# Mutations at the interface between a nanobody and a WYL domain-containing protein

The binder covered a surface made up of a largely nonpolar helical stretch near the target's C terminus, a charged loop and the neighboring strands. The target was a WYL domain-containing protein from Pirellulaceae, possibly a single domain of it, and the binder was a 126-residue nanobody. Nothing here was measured: the structures were computed, and all effects on binding are only plausible predictions.

Target sequence: MNRIKSSQQASSRSHAISRVRQQVSKAMRDPDRWVIRITYRDADGVVTDRRVSPTRWKNDYLFRALCTGRGDHRQFDIRRIESIKLDNAADVLMHEGVIKK

Starting nanobody: QVQLVESGGGLVQAGGSLRLSCAASGRTDGILAMGWFRQAQGKEREFVATITWSDGSTYYTNSVKGRFTISRDDATNTVYLQMNSLKPEDTAIYYCAALHRLSLDRLSERYLEIYWGQGTQVTVSS

This is the structural model for those sequences.
């Protein structure tokens, strides 16, 4: 019972991480079209919405990305991503163009 | 650095048409999307229409669907907004915007920035 339940939970988390990895990689391969919109939990437990352009992987879990705004190149851990969506460039402009700086 | 120059605004009667143009110059090879936003007196800036430069995908705010058409001309780096069946509530300053990705000469480092035009007034009289 406990072993089966623990195995199912680990498999579900592994599928979620694998889907996030695939989405990040897709955006990384076509950065002129795709940006990712993520809900991200930082080390302090604060959850934020971010739109980022992934540039490269550091390892199986960590990737670097450009954020909106000058000089804002940061590292993200896919295990801390709570939701992910690929947005095209027009969708990004639509949303970011109305946000208060 | 991208410079955006808007034209085509003016005064028009309800039911009329206007065509706005916005020409981009400078580092235009980094433009990912362009679009139009508007701000009526006493209101917040609102999205009107955007277009993805690479594939032509478009988005419109609901109140302009079927009346406004955004288009692009790759050869001149120009985006257009054809505005038909204009209504008094379309009165606003219309701003051109561009989402731009800057490439730094180091290790593929890039920045995402939005550049804005100065705006052009559209006034629709009843």
């Amino acid at each position: 019972m406990n072993r089966i339940k623990s195995s199912q939970q680990a498999s579900s988390r592994s599928h979620a991480i694998s889907r996030v990895r695939q989405q990040v990689s897709k955006a990384m391969r076509d950065p002129d079209r795709w940006v990712i919109r993520i809900t991200y939990r930082d080390a302090d437990g604060v959850v934020t919405d971010r739109r980022v352009s992934p540039t490269r992987w550091k390892n199986d879990y960590l990737f670097r990305a450009l954020c909106t705004g000058r000089g804002d190149h940061r590292q993200f851990d896919i295990r801390r991503i709570e939701s992910i969506k690929l947005d095209n460039a027009a969708d990004v402009l639509m949303h970011e163009g109305v946000i208060k700086k | 650095q991208v410079q955006l120059v808007e034209s085509g605004g003016g005064l028009v009667q309800a039911g009329g048409s206007l065509r706005l143009s916005c020409a981009a110059s400078g580092r235009t090879d980094g433009i990912l999307a362009m679009g139009w936003f508007r701000q009526a007196q006493g209101k917040e800036r609102e999205f009107v229409a955007t277009i993805t430069w690479s594939d032509g995908s478009t988005y419109y705010t609901n109140s302009v669907k079927g009346r406004f058409t955004i288009s692009r001309d790759d050869a001149t780096n120009t985006v257009y907004l054809q505005m038909n069946s204009l209504k008094p509530e379309d009165t606003a300053i219309y701003y051109c915007a561009a989402l731009h990705r800057l490439s730094l000469d180091r290790l593929s480092e890039r920045y995402l920035e939005i550049y804005w035009g100065q705006g052009t007034q559209v006034t629709v009289s009843s």

Numbering runs sequentially along each chain, without an antibody scheme. Each round mutated the incumbent, the best binder so far, and was compared with it.

## Round 1: Ser54→Thr

Ser54 in CDR2 grazed target Asp32 and Arg33. The mutant ranked about level with the incumbent and was not kept. Threonine packed against Asp32, but its extra methyl group apparently added little.

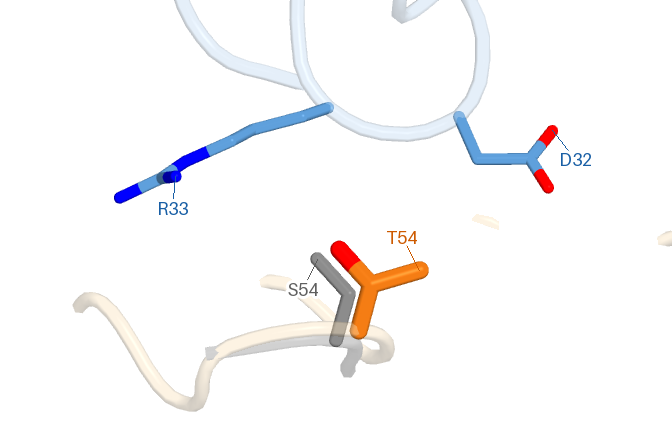
Ser54→Thr near target Asp32 and Arg33, with the old side chain gray, the new one orange and target residues blue. Only one of the repeated predictions is pictured each time, with dashes for its possible hydrogen bonds; only those that persist from model to model count as bonds in the text.

## Round 2: Ala33→Pro + Tyr111→Gly

Ala33 in CDR1 rested on target Ala89 and Leu93, and Tyr111 in CDR3 on target Arg70 and Gly71. The pair ranked lower. No reliable binding pose emerged; either proline's constrained backbone or the loss of the aromatic ring could have been responsible.

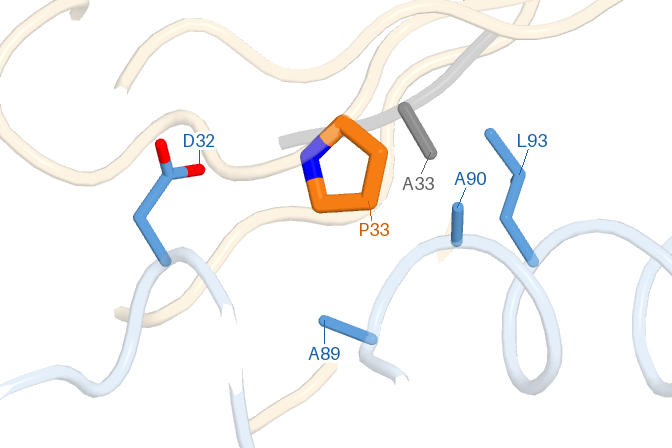
Ala33→Pro with target Asp32, Ala89, Ala90 and Leu93.

## Round 3: Leu107→Gly

Leu107 in CDR3 had no consistent contact with the target. Predicted affinity increased, and the mutant became the incumbent. Glycine made no steady contact either, but binder Leu102 replaced Arg110 against target Leu66, and binder Tyr111 reached target Val35 and Val52. Added flexibility may have let the loop settle differently.

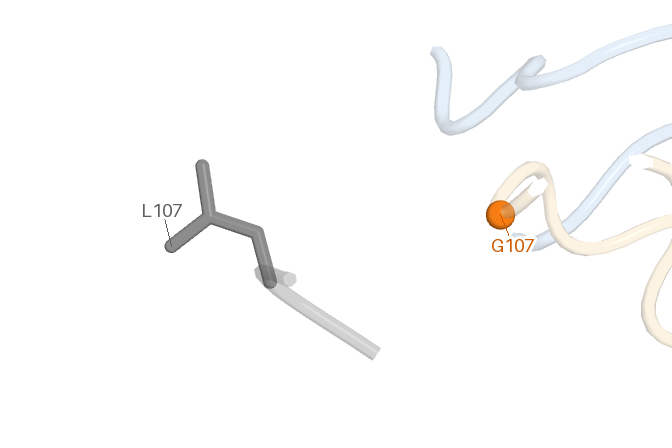
Leu107→Gly, with the old binder overlaid on the new pose and no target residue close enough to draw.

## Round 4: Glu109→Asp

Glu109 in CDR3 brushed target Leu66, Gly71 and Asp72. Shortening it decreased predicted affinity. Aspartate only skimmed target His73, and the contacts just gained by binder Leu102 and Tyr111 disappeared, suggesting an indirect effect on this loop arrangement.

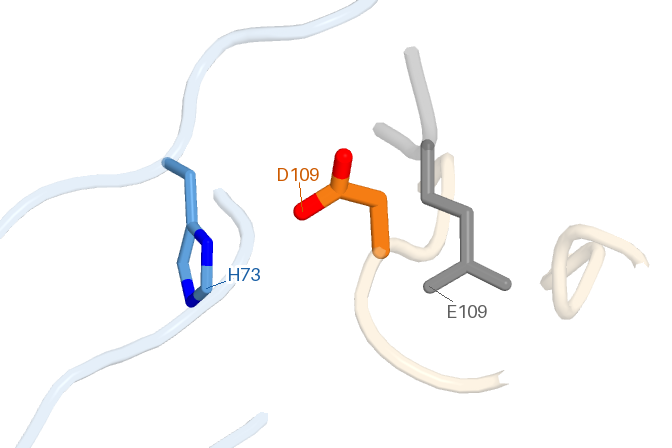
Glu109→Asp near target His73, with the old binder overlaid on the new pose.

## Round 5: Arg101→Leu

Arg101 in CDR3 lay against target Pro31 and hydrogen-bonded to target Ser53. The mutant ranked far lower. It could not be placed confidently on the target, perhaps because this version of the binder relied on a hydrogen bond that leucine cannot make.

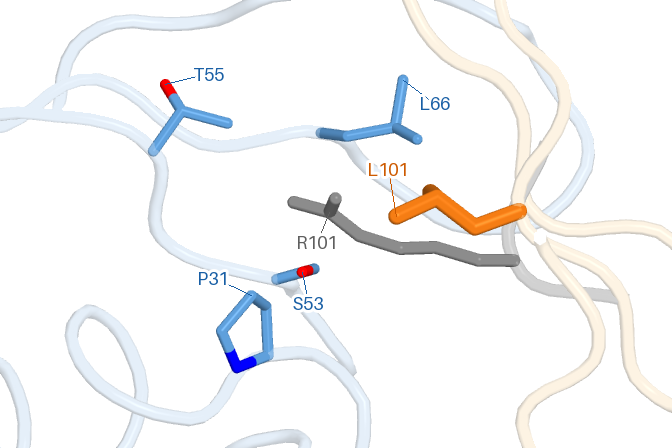
Arg101→Leu with target Pro31, Ser53, Thr55 and Leu66.

## Round 6: Glu109→Asp + Tyr111→Arg

Glu109 touched the target only lightly, whereas Tyr111 packed against target Val35, Arg51 to Ser53, and Leu66 to Thr68. Together the mutations lowered predicted affinity. Asp109 grazed target His73, and Arg111 grazed target Leu66 and Gly71. Since Glu109→Asp alone had also ranked lower, the decline could not be assigned to arginine.

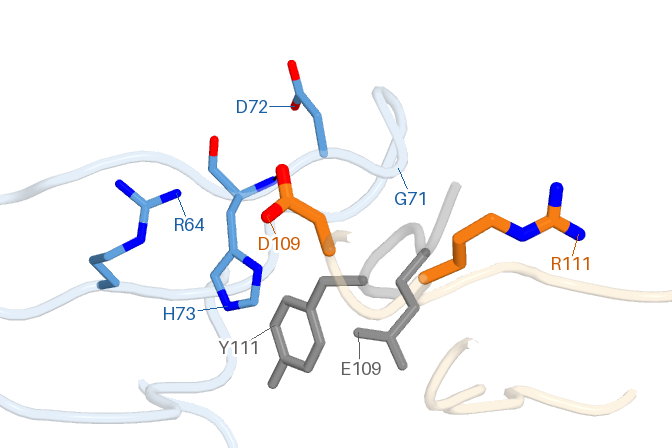
Glu109→Asp + Tyr111→Arg near target Arg64, Gly71, Asp72 and His73, with the old binder overlaid on the new pose.

## Round 7: Thr52→Ser + Tyr111→Arg

Thr52 in CDR2 hydrogen-bonded to target Asn88 and the backbone of Ala90, while Tyr111 held its broad patch. This combination ranked higher, and both mutations were carried forward.

Both new side chains made only marginal contact. Elsewhere, binder Ala33 gained packing on target Ala90, Ser54 on target Asp32, and Arg101 on target Leu66. The benefit may have come from this resettling, but neither mutation could be credited alone.

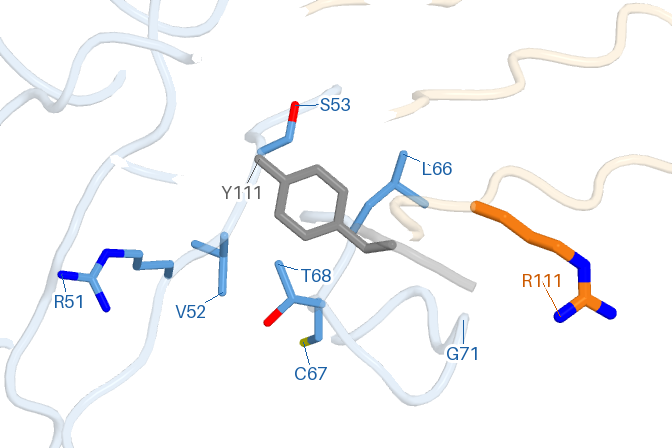
Tyr111→Arg with target Arg51 to Ser53, Leu66 to Thr68, and Gly71.

## Round 8: Glu109→Asp

Glu109 now lacked any steady partner on the target. Predicted affinity was essentially unchanged, and the incumbent stayed. Aspartate found no partner either, so chain length seemed to matter little in this background.

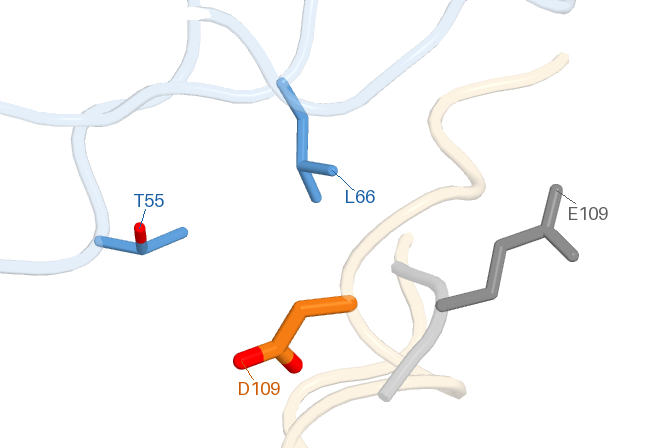
Glu109→Asp near target Thr55 and Leu66, with the old binder overlaid on the new pose.

## Round 9: Ser54→Gln + Arg101→Thr

Ser54 packed on target Asp32. Arg101 formed a salt bridge with that aspartate, hydrogen-bonded to the backbone of target Pro31, and lay against Pro31 and Leu66. Predicted affinity fell sharply, and the pose became uncertain. Threonine could not reproduce the salt bridge, although the bulkier glutamine may also have contributed.

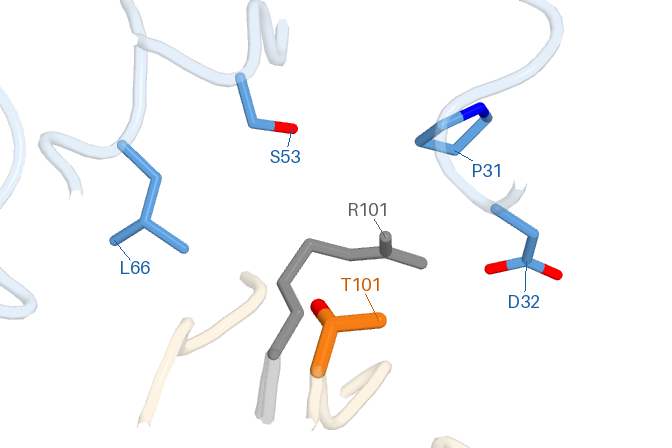
Arg101→Thr with target Pro31, Asp32, Ser53 and Leu66.

## Round 10: Leu112→Phe

Leu112 in CDR3 sat against target Thr68. With phenylalanine, the design ranked lower. The ring also reached target Val35, Ser53 and Leu66, but binder Ser54 lost target Asp32 and binder Arg101 lost Leu66. The added bulk may have gained contacts at the expense of others.

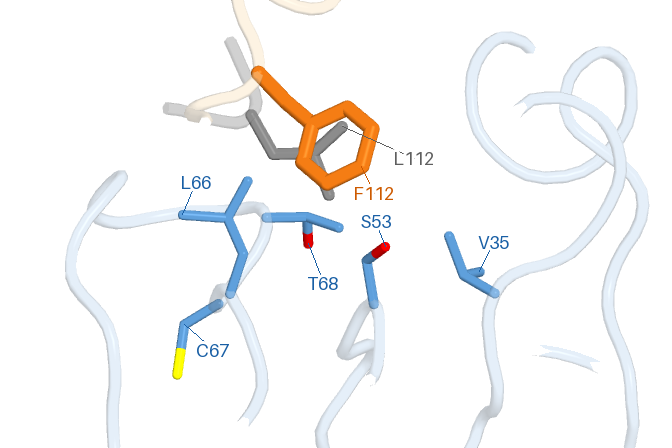
Leu112→Phe with target Val35, Ser53, Leu66, Cys67 and Thr68.

## Round 11: Leu32→Ile

Leu32 in CDR1 packed against target Asp32. The mutation raised predicted affinity and was adopted. Isoleucine kept that contact and added target Ala89, while binder Ser54 met target Arg33 and binder Glu109 formed a salt bridge with target Arg64. Some contacts from binder Ala33 and Thr50 to the helical stretch were lost. Branching nearer the backbone may have seated CDR1 more favorably.

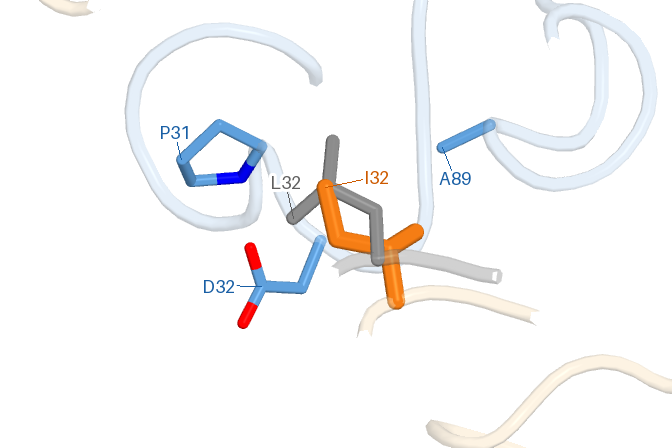
Leu32→Ile with target Pro31, Asp32 and Ala89.

## Round 12: Glu109→Asp

Glu109 now paired with target Arg64 and packed on target His73. The ranking hardly moved, leaving the incumbent in place. Aspartate preserved both interactions, so either carboxylate apparently sufficed here.

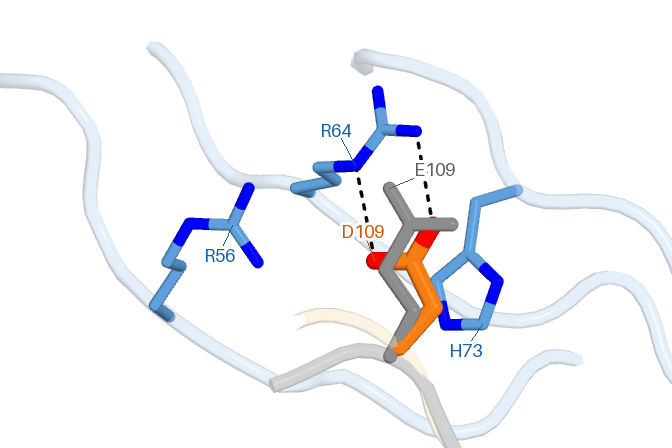
Glu109→Asp with target Arg56, Arg64 and His73.

## Round 13: Leu112→Phe

In this incumbent, Leu112 rested on target Leu66. Predicted affinity stayed about the same, and leucine was retained. Phenylalanine spread across target Ser53, Leu66, Thr68 and Val92, but once more a wider footprint brought no advantage.

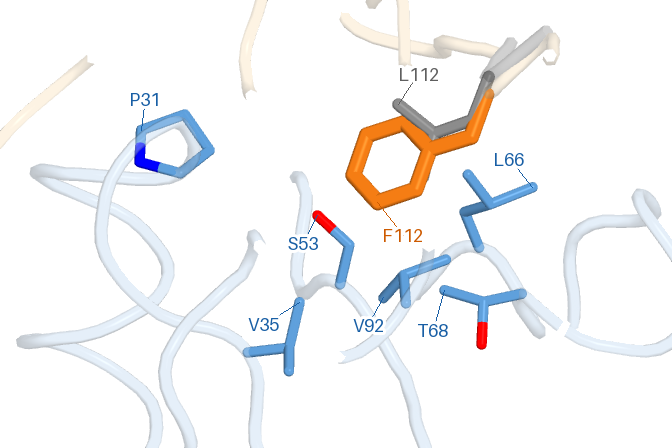
Leu112→Phe with target Pro31, Val35, Ser53, Leu66, Thr68 and Val92.

## Round 14: Arg101→Leu

Arg101 formed a salt bridge with target Asp32. The leucine variant ranked higher and became the incumbent. Leu101 packed on target Pro31 and Asp32, binder Asp55 gained a hydrogen bond to target Asn88, and binder Ser108 gained a backbone hydrogen bond with target Thr55. The salt bridge from binder Glu109 to target Arg64 was lost.

This mutation had ranked far lower in round 5, when Arg101 bonded to target Ser53. The three mutations adopted since then had probably altered its surroundings enough for nonpolar packing to serve instead.

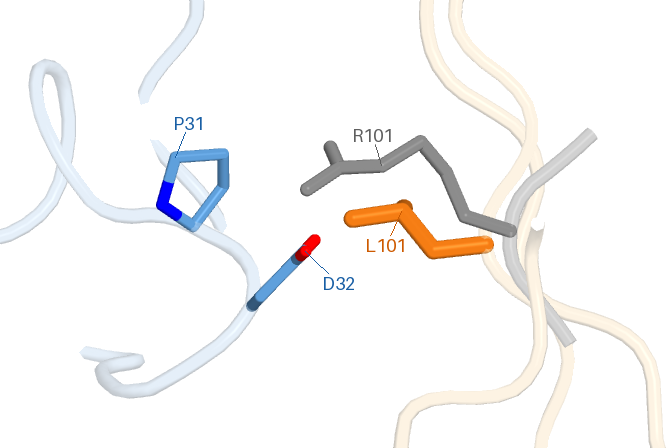
Arg101→Leu with target Pro31 and Asp32.

## Round 15: Ile32→Leu

Ile32 lay against target Asp32. Restoring the original leucine caused a large decrease in predicted affinity, and no dependable pose remained. Because the two residues are isomers, this pointed to side-chain shape, in agreement with round 11.

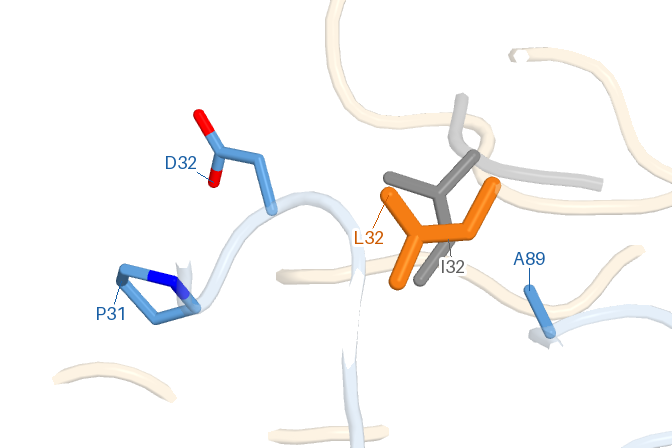
Ile32→Leu with target Pro31, Asp32 and Ala89.

## Round 16: Arg110→Lys

Arg110 in CDR3 hydrogen-bonded to target Ser53 and the backbones of target Met28 and Pro54. It also packed on target Pro31 and Thr55 and made a backbone hydrogen bond with target His73. Lysine ranked far lower. It retained only glancing contacts, and binder Ser54, Asp55 and Ser108 lost interactions too. Positive charge was evidently insufficient; the site probably required arginine's flat guanidinium group and its several hydrogen-bond donors.

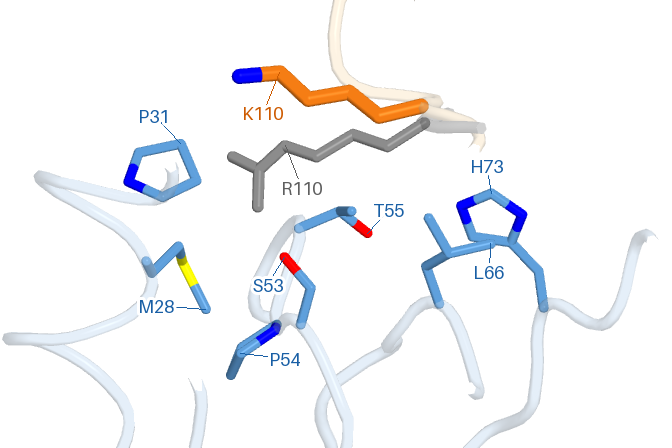
Arg110→Lys with target Met28, Pro31, Ser53, Pro54, Thr55, Leu66 and His73.

## Round 17: Asp55→Gly + Arg111→His

Asp55 in CDR2 formed a salt bridge with target Arg33 and a hydrogen bond with target Asn88, while Arg111 skimmed target Leu66. Predicted affinity dropped steeply. Glycine made no lasting contact, and histidine packed on target Gly71. Stripping position 55 of its side chain was a plausible cause, but the two effects were not separated.

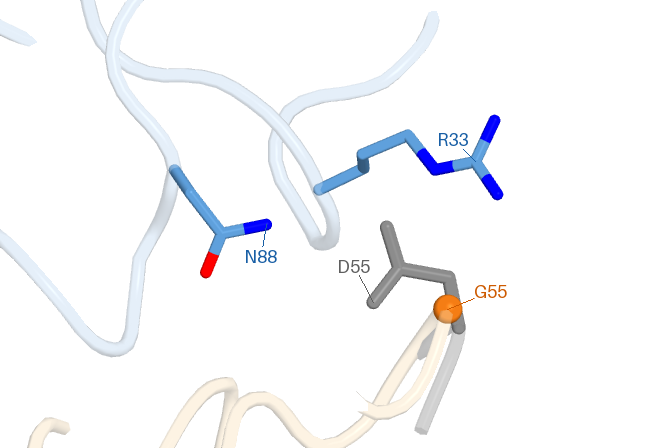
Asp55→Gly with target Arg33 and Asn88.

## Round 18: Ile114→Ser

Ile114 in CDR3 packed on target Leu93 and Glu96. The mutant ranked far below the incumbent and had no trustworthy pose. A small polar side chain presumably could not replace isoleucine's hydrophobic cover over the helix.

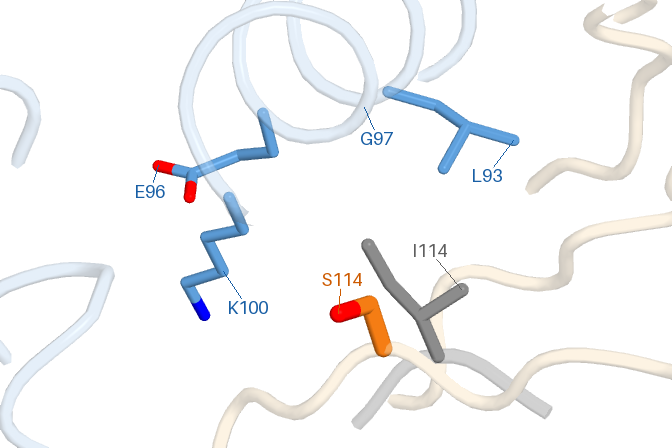
Ile114→Ser with target Leu93, Glu96, Gly97 and Lys100.

## Round 19: Ser52→Gln + Asp55→Thr

Ser52 lightly touched target Asn88 and Ala90, and Asp55 held target Arg33 and Asn88. The pair ranked about even with the incumbent and was not adopted. Gln52 packed on target Arg33, Asn88 and Ala90 and hydrogen-bonded to the backbones of target Ala89 and Ala90. The binder's new Thr55 packed on Arg33 without a salt bridge. Glutamine's added bonds may have offset that loss.

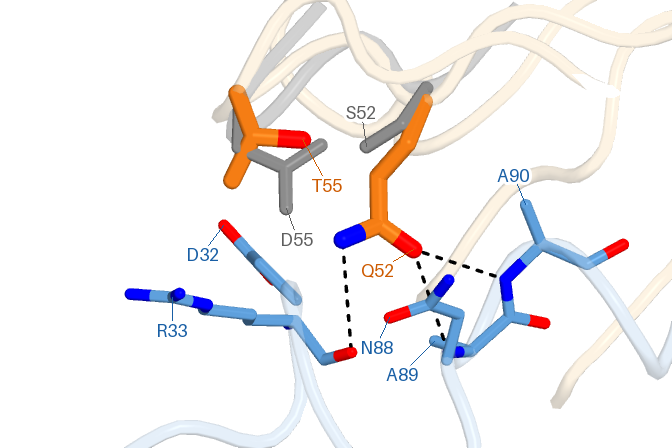
Ser52→Gln + Asp55→Thr with target Asp32, Arg33, Asn88, Ala89 and Ala90.

## The final design

The best design was the round 14 incumbent, carrying Leu32→Ile + Thr52→Ser + Arg101→Leu + Leu107→Gly + Tyr111→Arg. It ranked far higher than the starting nanobody, and its interface was predicted with confidence.

Final sequence: QVQLVESGGGLVQAGGSLRLSCAASGRTDGIIAMGWFRQAQGKEREFVATISWSDGSTYYTNSVKGRFTISRDDATNTVYLQMNSLKPEDTAIYYCAALHLLSLDRGSERRLEIYWGQGTQVTVSS

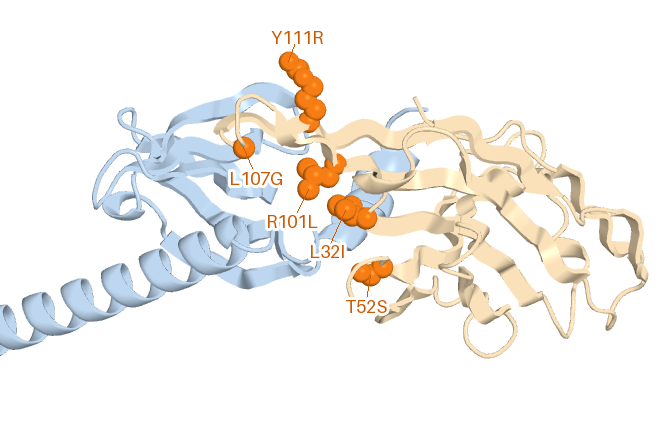
The final complex, with the target pale blue, the binder pale orange and side chains that differ from the start as orange spheres.

## What the predictions favored on this target

The predictions favored hydrophobic cover over the target's helical stretch from Val92 to Val98. Binder Phe37, Phe47, Tyr59, Leu99, Ile114 and Trp116 supplied much of it, although only Ile114 was tested. At target Pro31 and Asp32, they favored isoleucine at binder position 32 and leucine at 101, the latter only once the other mutations were in place.

The main polar anchors were binder Arg110, bonded to target Met28, Ser53 and Pro54, and binder Asp55, facing target Arg33 and Asn88. Replacing Asp55 with threonine was tolerated alongside Gln52. Glycine at 107 appeared to help indirectly, and position 109 accepted either acidic residue in later backgrounds.

The mutations to avoid in the final design were Ile32→Leu, Arg110→Lys, Ile114→Ser and the pair Asp55→Gly + Arg111→His. Extra bulk at 112 offered no predicted gain: touching more of this target did not by itself make a design rank higher.